User: A histidine in the middle of a mostly nonpolar helical surface catches my eye on this target, the DUF7792 domain-containing protein from Paspalum. We have a three-helix minibinder of 87 residues posed against it, and I'd like to go through changes to it one at a time.
Target sequence: MADIAFGILEKLIKLGLKIQEQAKTARQNEQECQSLEQDVAILIGILSLLQRNNREVISHPAMNATLSGLEKSLDSALSLVTDCQGRNALRRFFGAGHMSRQLRQVQNDIKWKMDMGTFATNMLHLELTITLTKTIHYHGAHPPPLTQPQVTQ
Starting binder sequence: NDDDEKRMRKKVRRLAKMVIAIADQVDAAIERGDKDERKEQKRDVRQLKQRVKILLKNGAKNPVTQILLSLILVVLTSMLIQALRNQ

The predicted pose of the binder on its target:
Amino acid sequence: MADIAFGILEKLIKLGLKIQEQAKTARQNEQECQSLEQDVAILIGILSLLQRNNREVISHPAMNATLSGLEKSLDSALSLVTDCQGRNALRRFFGAGHMSRQLRQVQNDIKWKMDMGTFATNMLHLELTITLTKTIHYHGAHPPPLTQPQVTQ
Amino acid sequence: NDDDEKRMRKKVRRLAKMVIAIADQVDAAIERGDKDERKEQKRDVRQLKQRVKILLKNGAKNPVTQILLSLILVVLTSMLIQALRNQ
């Protein structure tokens, strides 16, 4: 389970980096490609944080399903950006308007999946908070009490 | 809409405060760990705190701000649980 989730995560990061490279090189249809590159850059940042030491998060079924869905969306994004770059008689045939609509559709799909990821993340955090409370009570030996944090502002 | 933006800024700031509070608890918990493992974990916590500061500057205008803060919160809470279990 965890090995599969880490594999998907690594593939997503590699896909994201390829998309950034292709979008940067294209320099065409600047508004939609720039928006896609920005969204992908933010996503890569999230995935890099998860990759390091977050086995419980990555292994959670809701997160695994979200990451697998994102892989399909990033595959679509890479295909569209690659088609934009000049080995595509299809782009000249369909025109810029058609390509812009397809890029917007993929961008919106990525944003929808990130919104669903927020919901899954919040549910996972609720589970972790319950586990944290139990962990504090069960072991007896505590870190400094949580009841009186001092916040210097 | 100014009211909607103000409400979102308050939500983002509240979430960021929770993230920082958990990060401080992780810092306290990892002080009891192995010296080399402690160094790596403290570097990770420091980087996550710096990310929170950047996200606060971006504010509620970036739709990804909330998911990034939520993911950082999950990561830090998971680290705290692991640190407490290793004691």
């Amino acid at each position: 389970m965890a090995d599969i989730a880490f594999g998907i995560l690594e593939k997503l990061i590699k896909l994201g980096l390829k998309i950034q490279e292709q979008a940067k090189t294209a320099r065409q249809n600047e508004q939609e490609c720039q928006s896609l590159e920005q969204d992908v850059a933010i996503l890569i940042g999230i995935l890099s944080l998860l990759q390091r030491n977050n086995r419980e998060v990555i292994s959670h079924p809701a997160m695994n399903a979200t990451l697998s869905g994102l892989e399909k969306s990033l595959d679509s994004a890479l295909s569209l950006v690659t088609d934009c770059q000049g080995r595509n008689a299809l782009r000249r045939f369909f025109g810029a308007g058609h390509m812009s609509r397809q890029l917007r559709q993929v961008q919106n799909d990525i944003k929808w999946k990130m919104d669903m990821g927020t919901f899954a993340t919040n549910m996972l955090h609720l589970e972790l908070t319950i586990t944290l409370t139990k962990t504090i009570h069960y072991h007896g030996a505590h870190p400094p009490p949580l009841t009186q944090p001092q916040v210097t502002q | 809409n100014d009211d909607d933006e103000k409400r979102m800024r308050k939500k983002v700031r509240r979430l960021a405060k929770m993230v920082i509070a958990i990060a401080d608890q992780v810092d306290a918990a990892i002080e009891r760990g192995d010296k080399d493992e402690r160094k790596e974990q403290k570097r990770d916590v420091r980087q996550l705190k710096q990310r929170v500061k950047i996200l606060l500057k971006n504010g509620a205008k970036n739709p990804v701000t909330q998911i990034l803060l939520s993911l950082i919160l999950v990561v830090l809470t998971s680290m705290l649980i692991q640190a407490l279990r290793n004691q």
What surrounds that histidine, and how far can we trust what we say about it?

Expert: It is the target's His125, with the target's Leu124 and Leu128 close by. Helix 3 of the binder lies over it: the binder's Leu73 and Val74 rest against it, and Thr77 both touches it and hydrogen-bonds to it. As for trust, nothing here has been tested in a laboratory: the structures and the effects on binding all come from computation. Each trial changes the working design, meaning the best one so far, and a substitution is kept only if the result is predicted to beat it.

User: Start next to that region, on helix 3. Should Leu71→Phe be avoided?

Expert: Yes, binding is predicted to drop, so Leu71 stays. In the working design, the binder's Leu71 sits against the target's Ile46 and Thr121. With phenylalanine the model settles on no reliable pose, so there are no new contacts to read. One inference is that the larger ring does not fit well where leucine does.

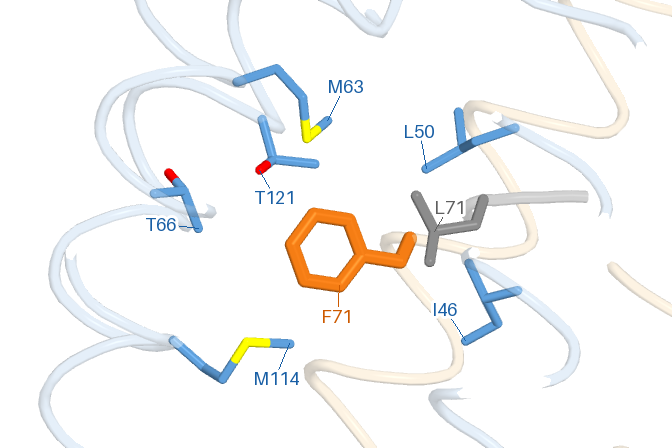
Leu71→Phe in close-up, with the old side chain in gray, the new one in orange and the target's Ile46, Leu50, Met63, Thr66, Met114 and Thr121 in blue. In every panel, a dashed line is a polar contact in that particular model; the text goes by what most predictions agree on, which may be fewer bonds.

User: If we introduced Leu71→His at the same position, should we expect the binder to improve?

Expert: No, expect a decline, and a large one by prediction. Leucine's contacts with the target's Ile46 and Thr121 are again replaced by a pose too uncertain to interpret. Histidine is polar as well as ringed, and a likely reason for the loss is that it gives up leucine's nonpolar contact with Ile46. Leu71 remains.

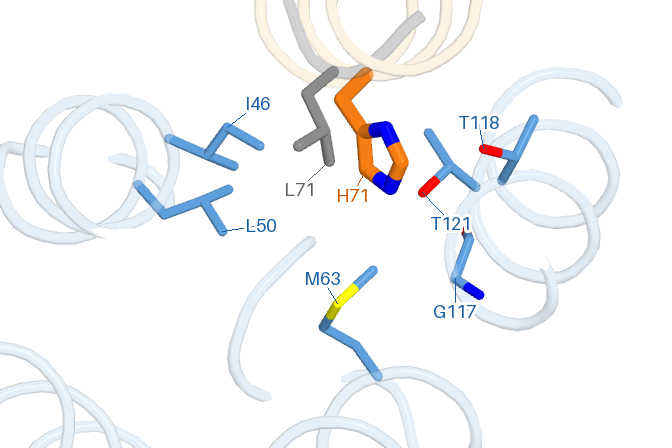
Leu71→His, laid onto the earlier design's pose, near the target's Ile46, Leu50, Met63, Gly117, Thr118 and Thr121.

User: Further along helix 3, is the Val74→Asn variant going to bind the target worse?

Expert: Yes, worse, according to the prediction. The binder's Val74 nestles among the target's Val57, Leu124, His125 and Leu128. The asparagine version has no dependable pose, so its own contacts are unknown. Asparagine is about valine's size but polar, which probably suits these mostly nonpolar neighbors poorly. Valine is retained.

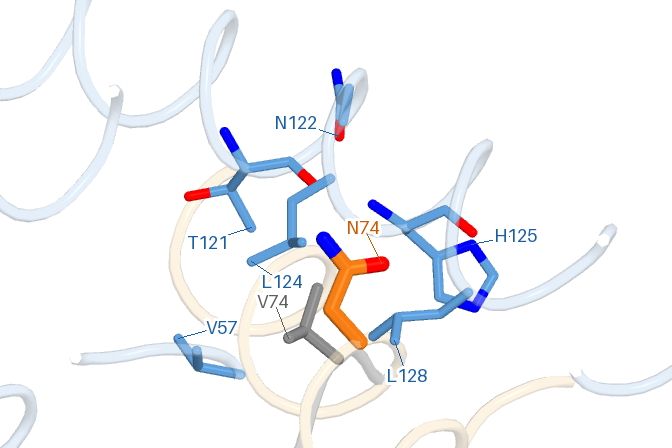
Val74→Asn, laid onto the earlier design's pose, with the target's Val57, Thr121, Asn122, Leu124, His125 and Leu128.

User: We are trying to decide which designs to keep, so may I ask whether the Ser78→Ala variant of the binder should bind the target worse than the working design?

Expert: No, about the same is predicted, and the working design keeps its serine. Ser78, also on helix 3, only grazes the target's Leu128; alanine only grazes Asn54 and Val57. Elsewhere, the binder's Asn58 gains a hydrogen bond to the target's Asp39, and Ile67 gains contact with Leu70. With so little touching at position 78 before or after, a small effect is plausible.

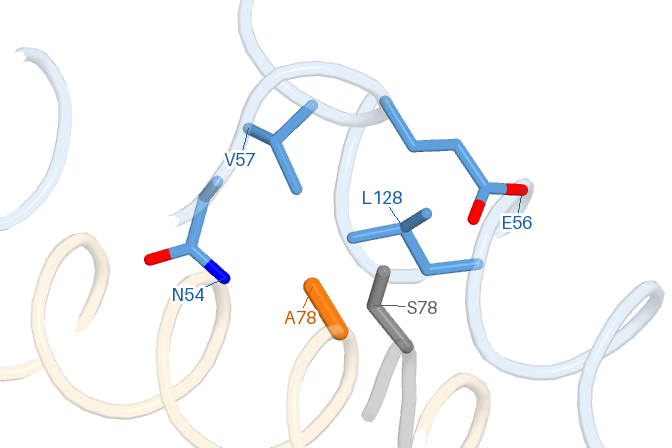
Ser78→Ala beside the target's Asn54, Glu56, Val57 and Leu128.

User: Would the Ile67→Phe variant bind the target better or worse than the working design?

Expert: Better, by prediction, so Phe67 is carried forward. On helix 3, the binder's Ile67 lies against the target's Met114, Gly117 and Thr118. Phenylalanine keeps all three and adds Thr66 and Leu70, while the binder's Leu71 loses its contact with Thr121. The likely benefit is size: the larger nonpolar side chain covers more of the target.

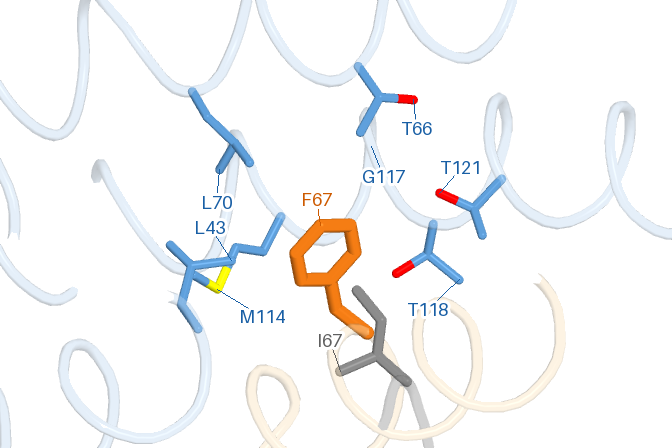
Ile67→Phe with the target's Leu43, Thr66, Leu70, Met114, Gly117, Thr118 and Thr121.

User: Choose one label for Leu48→Met + Phe67→Met + Ser70→Gly: beneficial, detrimental, or neutral.

Expert: Detrimental, as predicted, and none of the three is kept. On helix 2, Met48 keeps leucine's contact with the target's Leu49 and adds Ile46. On helix 3, Met67 holds Leu70, Met114 and Gly117 but loses Phe67's contacts with Thr66 and Thr118, and Gly70 retains only a trace of serine's contact with Thr121. A new hydrogen bond joins the binder's Asn62 to the target's Asp39. The lost contacts at 67 and 70 may explain the drop, but the trial cannot separate the three changes.

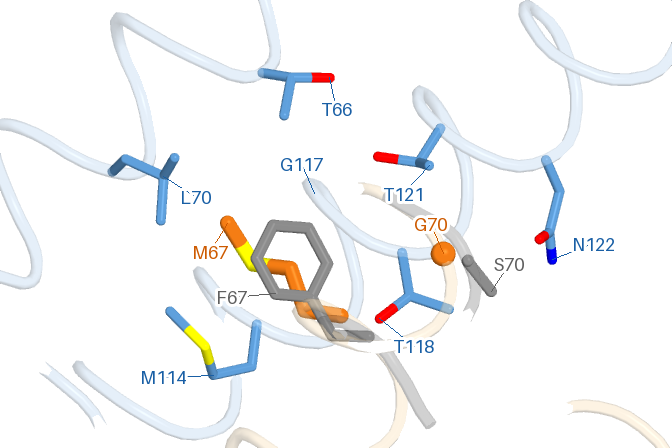
Phe67→Met and Ser70→Gly near the target's Thr66, Leu70, Met114, Gly117, Thr118, Thr121 and Asn122.

User: Now helix 1. Should Lys6→Gln be avoided?

Expert: Not necessarily; it's predicted to be neutral, and the working design keeps lysine. Neither Lys6 nor Gln6 makes a lasting contact with the target. The swap removes a positive charge, but apparently too far from the interface to matter much.

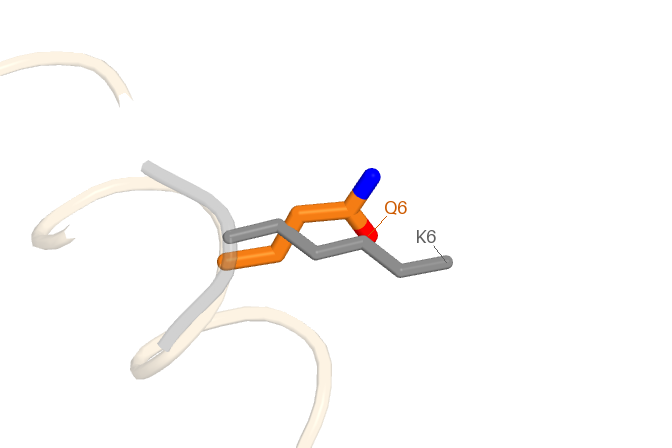
Lys6→Gln on the binder, with no target residue close enough to be drawn.

User: If we introduced Ala16→Leu + Val64→Thr + Val75→Ile, should we expect the binder to improve?

Expert: Yes, improvement is predicted, and all three are carried forward. Position 16, on helix 1, has no lasting target contact before or after. On helix 3, Val64 touches the target's Asp39 and Met114, whereas Thr64 touches Lys111 and Met114; position 75 stays against Leu50 throughout. Around them, the binder's Glu40 now reaches Arg52, Gln47 reaches Leu49, and Arg51 trades Ile42 for Ile46, while Phe67 loses Thr118. The added contacts on helix 2 may help, but the credit belongs to the trio, not to any one member.

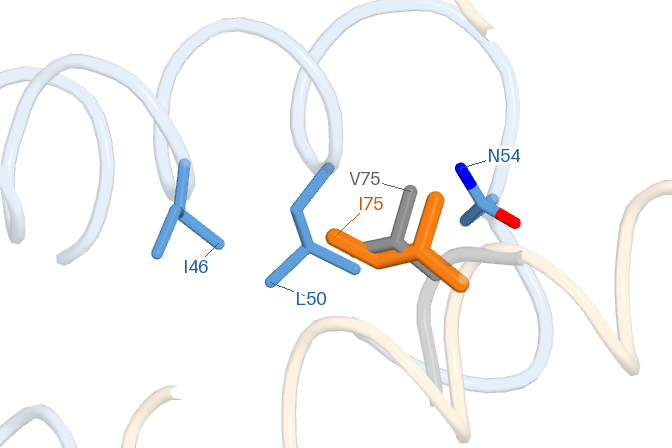
Val75→Ile beside the target's Ile46, Leu50 and Asn54.

User: Is the Arg32→Tyr + Glu40→Ile + Leu73→Phe variant going to bind the target worse?

Expert: No, about equally, in the model's estimate, so the working design is unchanged. Position 32, on helix 1, has no lasting target contact either way. On helix 2, Ile40 still touches the target's Arg52 but loses glutamate's salt bridge with it. On helix 3, Phe73 stays against His125 as leucine does. Ser70 gains a hydrogen bond to Asn122 and Thr77 gains contact with Leu132, but Gln47, Arg51 and Gln66 lose Leu49, Ile46 and Thr118. Gains and losses may roughly cancel.

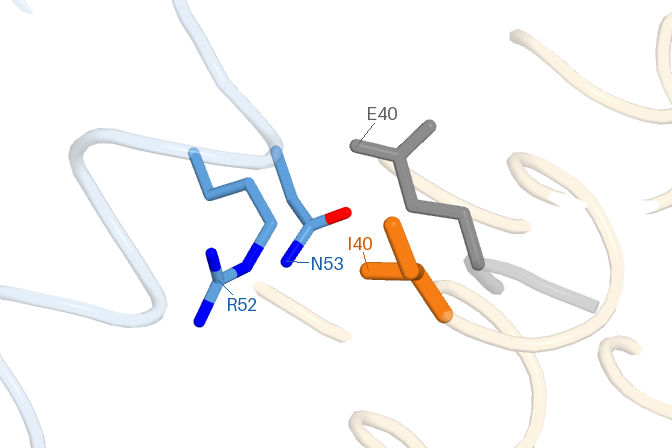
Glu40→Ile beside the target's Arg52 and Asn53.

User: We are still deciding which designs to keep: should the Gln25→Leu + Leu55→Tyr + Thr77→Tyr variant bind the target worse than the working design?

Expert: Yes, worse than the working design is the prediction, so none is kept. Position 25, on helix 1, makes no lasting contact before or after. On helix 2, leucine's faint touch on the target's Ile42 becomes a firm one with Tyr55. On helix 3, Tyr77 keeps threonine's hydrogen bond to His125 and its contacts with His125 and Leu128, adding Thr129 and Leu132. Ser70 also gains a hydrogen bond to Thr121, though Leu68 loses Leu43. These mostly richer contacts do not explain the decline, and no single change can be blamed.

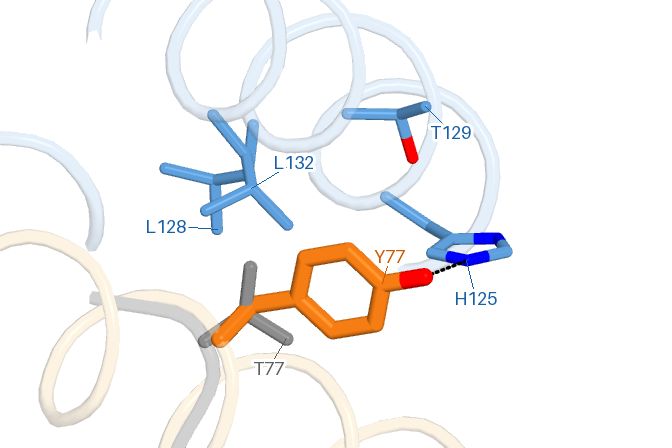
Thr77→Tyr with the target's His125, Leu128, Thr129 and Leu132.

User: Would the Gln25→Phe + Leu48→Met + Gln87→Phe variant bind the target better or worse than the working design?

Expert: Worse, by prediction, and the working design stands. On helix 1, Phe25 gains contact with the target's Pro149, where glutamine had nothing lasting. On helix 2, Met48 keeps leucine's place against Leu49. In the loop at the binder's end, Gln87 brushes His139 and Pro144, and Phe87 presses firmly on His139. Again the contacts do not account for the loss, and the three effects cannot be separated.

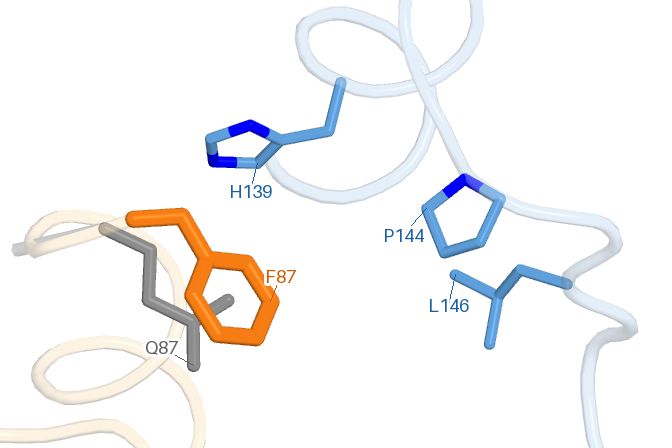
Gln87→Phe near the target's His139, Pro144 and Leu146.

User: The surroundings have changed since we tried Leu71→Phe. Choose one label for it in the present working design: beneficial, detrimental, or neutral.

Expert: Detrimental, again by prediction, so Leu71 stays. This time there is a pose to read. Leucine touches the target's Ile46; phenylalanine touches Ile46, Leu47, Leu50 and Met63. Meanwhile, the binder's Glu40 loses contact with Arg52, and Arg51 loses Ile46. More contact at position 71 is evidently not enough, and the larger ring may be accommodated at a cost to its surroundings.

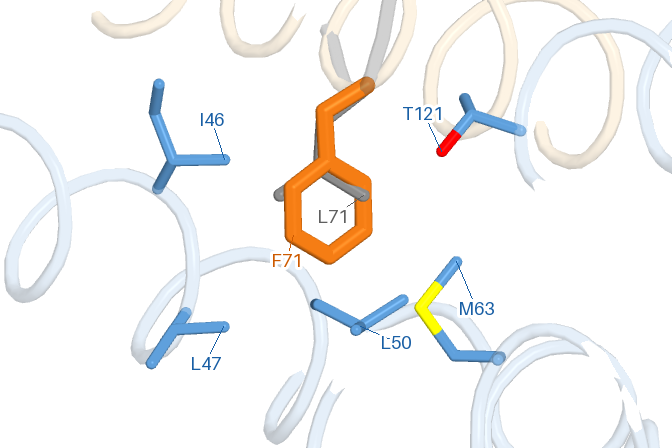
Leu71→Phe in the later working design, with the target's Ile46, Leu47, Leu50, Met63 and Thr121.

User: Back on helix 1, should Arg32→Trp be avoided?

Expert: Yes, binding is predicted to drop, and arginine is kept. Neither Arg32 nor Trp32 has a lasting contact with the target, so the contacts offer no explanation. The change swaps a positive charge for a large aromatic group, but how that would weaken binding is unclear.

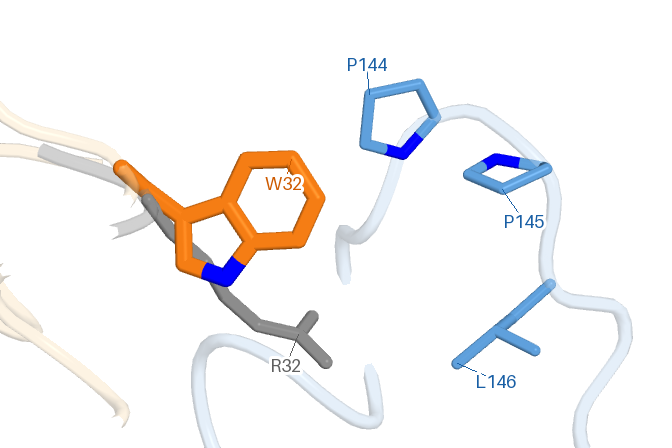
Arg32→Trp, with the target's Pro144, Pro145 and Leu146.

User: If we introduced Thr64→Tyr + Leu73→Glu + Ile81→Arg, all on helix 3, should we expect the binder to improve?

Expert: No, expect a large decline, on the model's prediction; all three are dropped. Tyr64 touches the target's Asp39 and Met114, giving up threonine's contact with Lys111. Glu73 still touches His125. Ile81 rests on Leu128, Thr131 and Leu132; Arg81 keeps only Thr131 and forms a salt bridge with Glu56. The whole pose shifts: the binder's Arg9 gains a salt bridge with Asp39 and contact with Ile42, Leu16 reaches Leu49, and Glu40 loses its contact and salt bridge with Arg52. The binder's Arg43 also no longer sits near the like-charged Arg52. Putting charges where leucine and isoleucine were is a plausible cause, but the trio was tried only together.

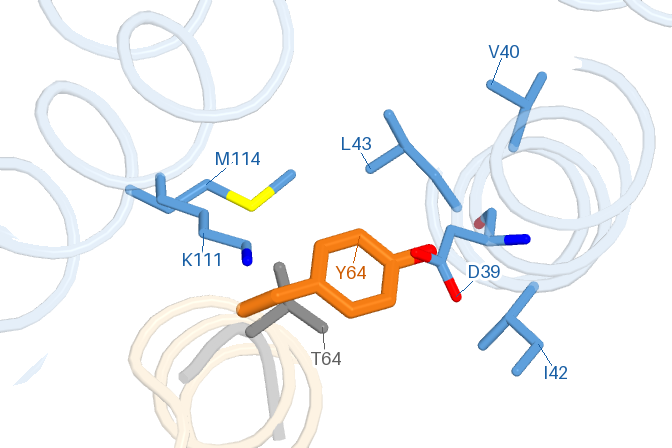
Thr64→Tyr with the target's Asp39, Val40, Ile42, Leu43, Lys111 and Met114.

User: On helix 2, is the Glu40→Trp variant going to bind the target worse?

Expert: No, about equally, as predicted, and glutamate remains. Glu40 touches the target's Arg52 and forms a salt bridge with it; Trp40 merely skims Arg52 and Asn53. Elsewhere, Ser70 gains a hydrogen bond to Thr121. Losing the charge pairing seems to cost little, which suggests that this salt bridge contributes only modestly.

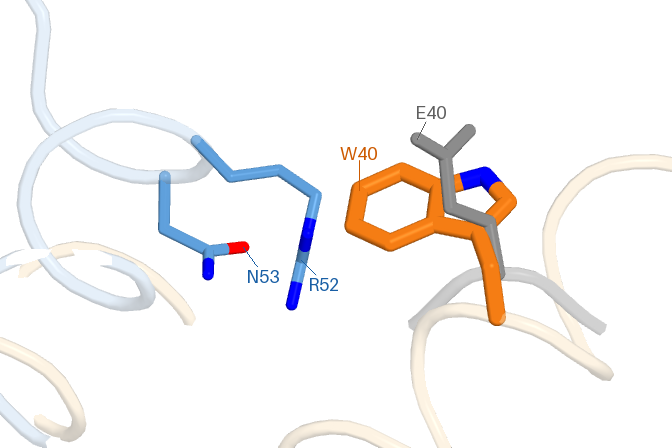
Glu40→Trp beside the target's Arg52 and Asn53.

User: For the same decision about which designs to keep, should the Gln66→Ser variant bind the target worse than the working design?

Expert: Yes, worse than the working design, by prediction, so Gln66 stays. On helix 3, Gln66 lies against the target's Thr118, while Ser66 has only a marginal contact there. Both side chains are polar, so serine's shorter reach is the likelier reason.

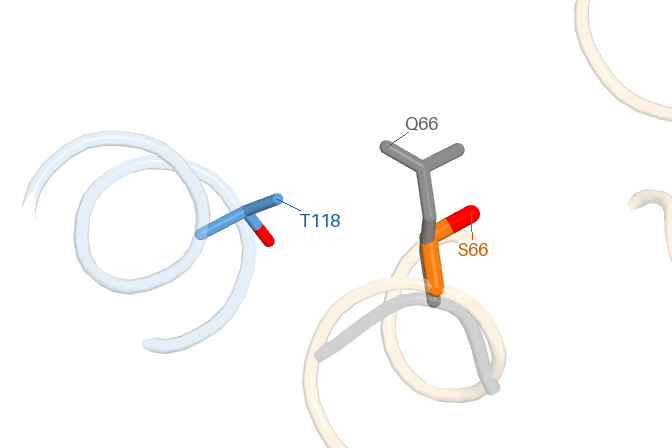
Gln66→Ser beside the target's Thr118.

User: Would the Leu68→Met variant, also on helix 3, bind the target better or worse than the working design?

Expert: Neither; about the same is predicted, and leucine is kept. Leu68 contacts the target's Leu43 and Ile46. Met68 holds both and adds Ile42 and Met114. Phe67 gains a hydrogen bond from its backbone to Thr118, but Gln66 loses its contact with that same threonine. Both side chains are nonpolar and similar in size, which fits a small net effect.

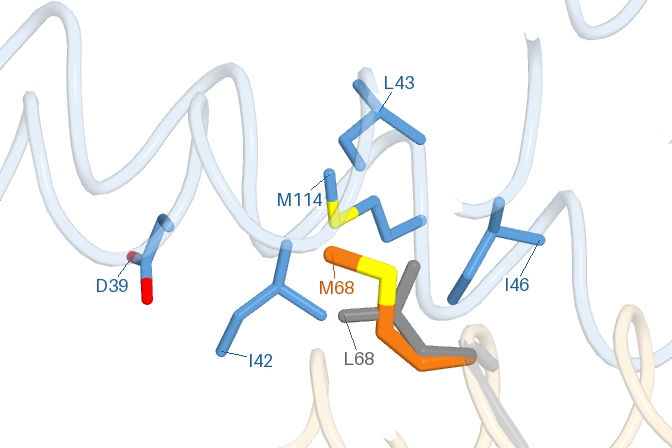
Leu68→Met with the target's Asp39, Ile42, Leu43, Ile46 and Met114.

User: Return to the position near the histidine. Choose one label for Val74→Ile: beneficial, detrimental, or neutral.

Expert: Beneficial, by prediction, and Ile74 is carried forward. Valine and isoleucine touch the same target residues: Val57, Thr121, Leu124, His125 and Leu128. The list of contacts therefore doesn't show the gain. Isoleucine is slightly larger and just as nonpolar, so it may simply fill the space among them better.

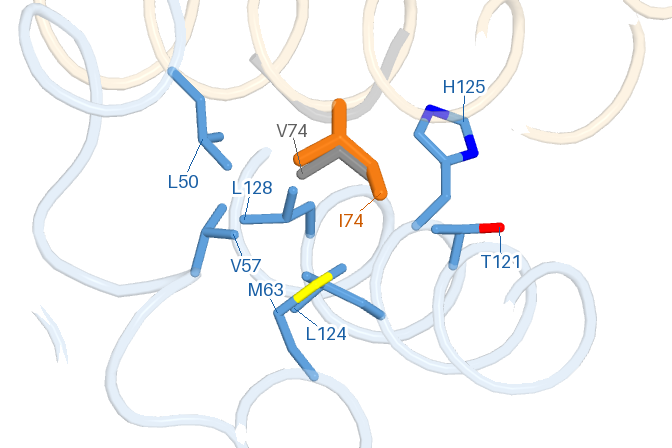
Val74→Ile among the target's Leu50, Val57, Met63, Thr121, Leu124, His125 and Leu128.

User: Should Pro63→Arg + Leu68→Phe + Gln87→Leu be avoided?

Expert: Yes, binding is predicted to drop, and none is adopted. At the start of helix 3, Pro63 touches the target's Asp115; Arg63 does too and adds a salt bridge. Phe68 keeps leucine's contacts with Leu43 and Ile46 and adds Ile42 and Met114. Position 87, in the end loop, has no lasting contact either way. Ser78 loses its hydrogen bond to the backbone of Asn53, but that alone is thin evidence. The contacts leave the decline largely unexplained, and the changes cannot be told apart.

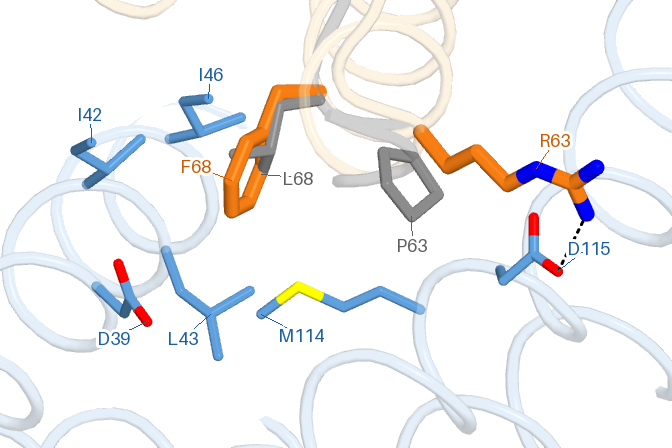
Leu68→Phe and Pro63→Arg near the target's Asp39, Ile42, Leu43, Ile46, Met114 and Asp115.

User: Which design stands at the end, and what does it carry?

Expert: The best is the working design with Ile74. It differs from the start by Ala16→Leu, Val64→Thr, Ile67→Phe, Val74→Ile and Val75→Ile, and is predicted to bind far better than the starting binder.
Final binder sequence: NDDDEKRMRKKVRRLLKMVIAIADQVDAAIERGDKDERKEQKRDVRQLKQRVKILLKNGAKNPTTQFLLSLILIILTSMLIQALRNQ

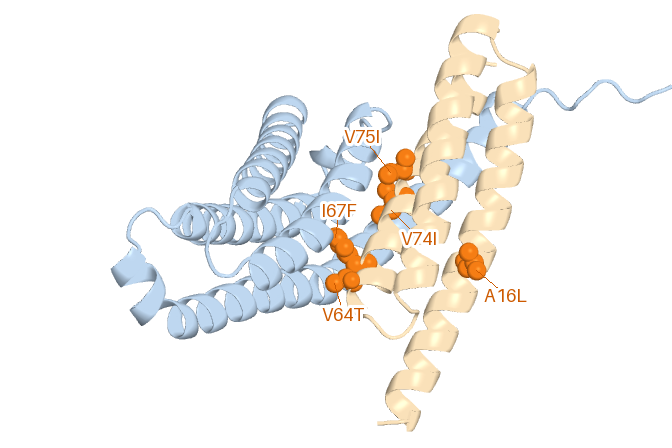
The whole final complex, with the target in pale blue, the binder in pale orange and the side chains that differ from the start as orange spheres.

User: So what does this target want from a binder?

Expert: Above all, the predictions favor a well-fitted nonpolar face on helix 3. Position 74 shows it most clearly: isoleucine is favored over valine, and valine over asparagine, against the target's Val57, Leu124, His125 and Leu128. Position 67 favors phenylalanine over isoleucine, beside Met114 and Gly117. Bigger is not always better, though: position 71 favors leucine, with phenylalanine worse in both settings and histidine far worse. Position 68 accepts leucine or methionine; phenylalanine there was tried only within a losing group.

Leu73, Ile75, Leu80 and Ile81 extend this nonpolar face. Charges at 73 and 81 are best avoided, with the caution that they were tested together, alongside tyrosine at 64. Threonine at 64 and isoleucine at 75 arrived in a winning group, so their separate value is unknown.

Polar side chains belong around that face. Gln66 is favored over serine, beside Thr118. Thr77 hydrogen-bonds to His125, and tyrosine there has appeared only in a losing group. On helix 2, Asp44 pairs with Arg52, and near the end of helix 3, Arg85 pairs with Glu56. Both charge pairs look sensible, but neither was tested by substitution. Position 40 is more forgiving, since tryptophan was neutral despite losing a salt bridge.

Finally, the predictions warn against simply counting contacts. Several variants touched more of the target and still ranked worse, while tryptophan at position 32 was unfavorable without touching it at all.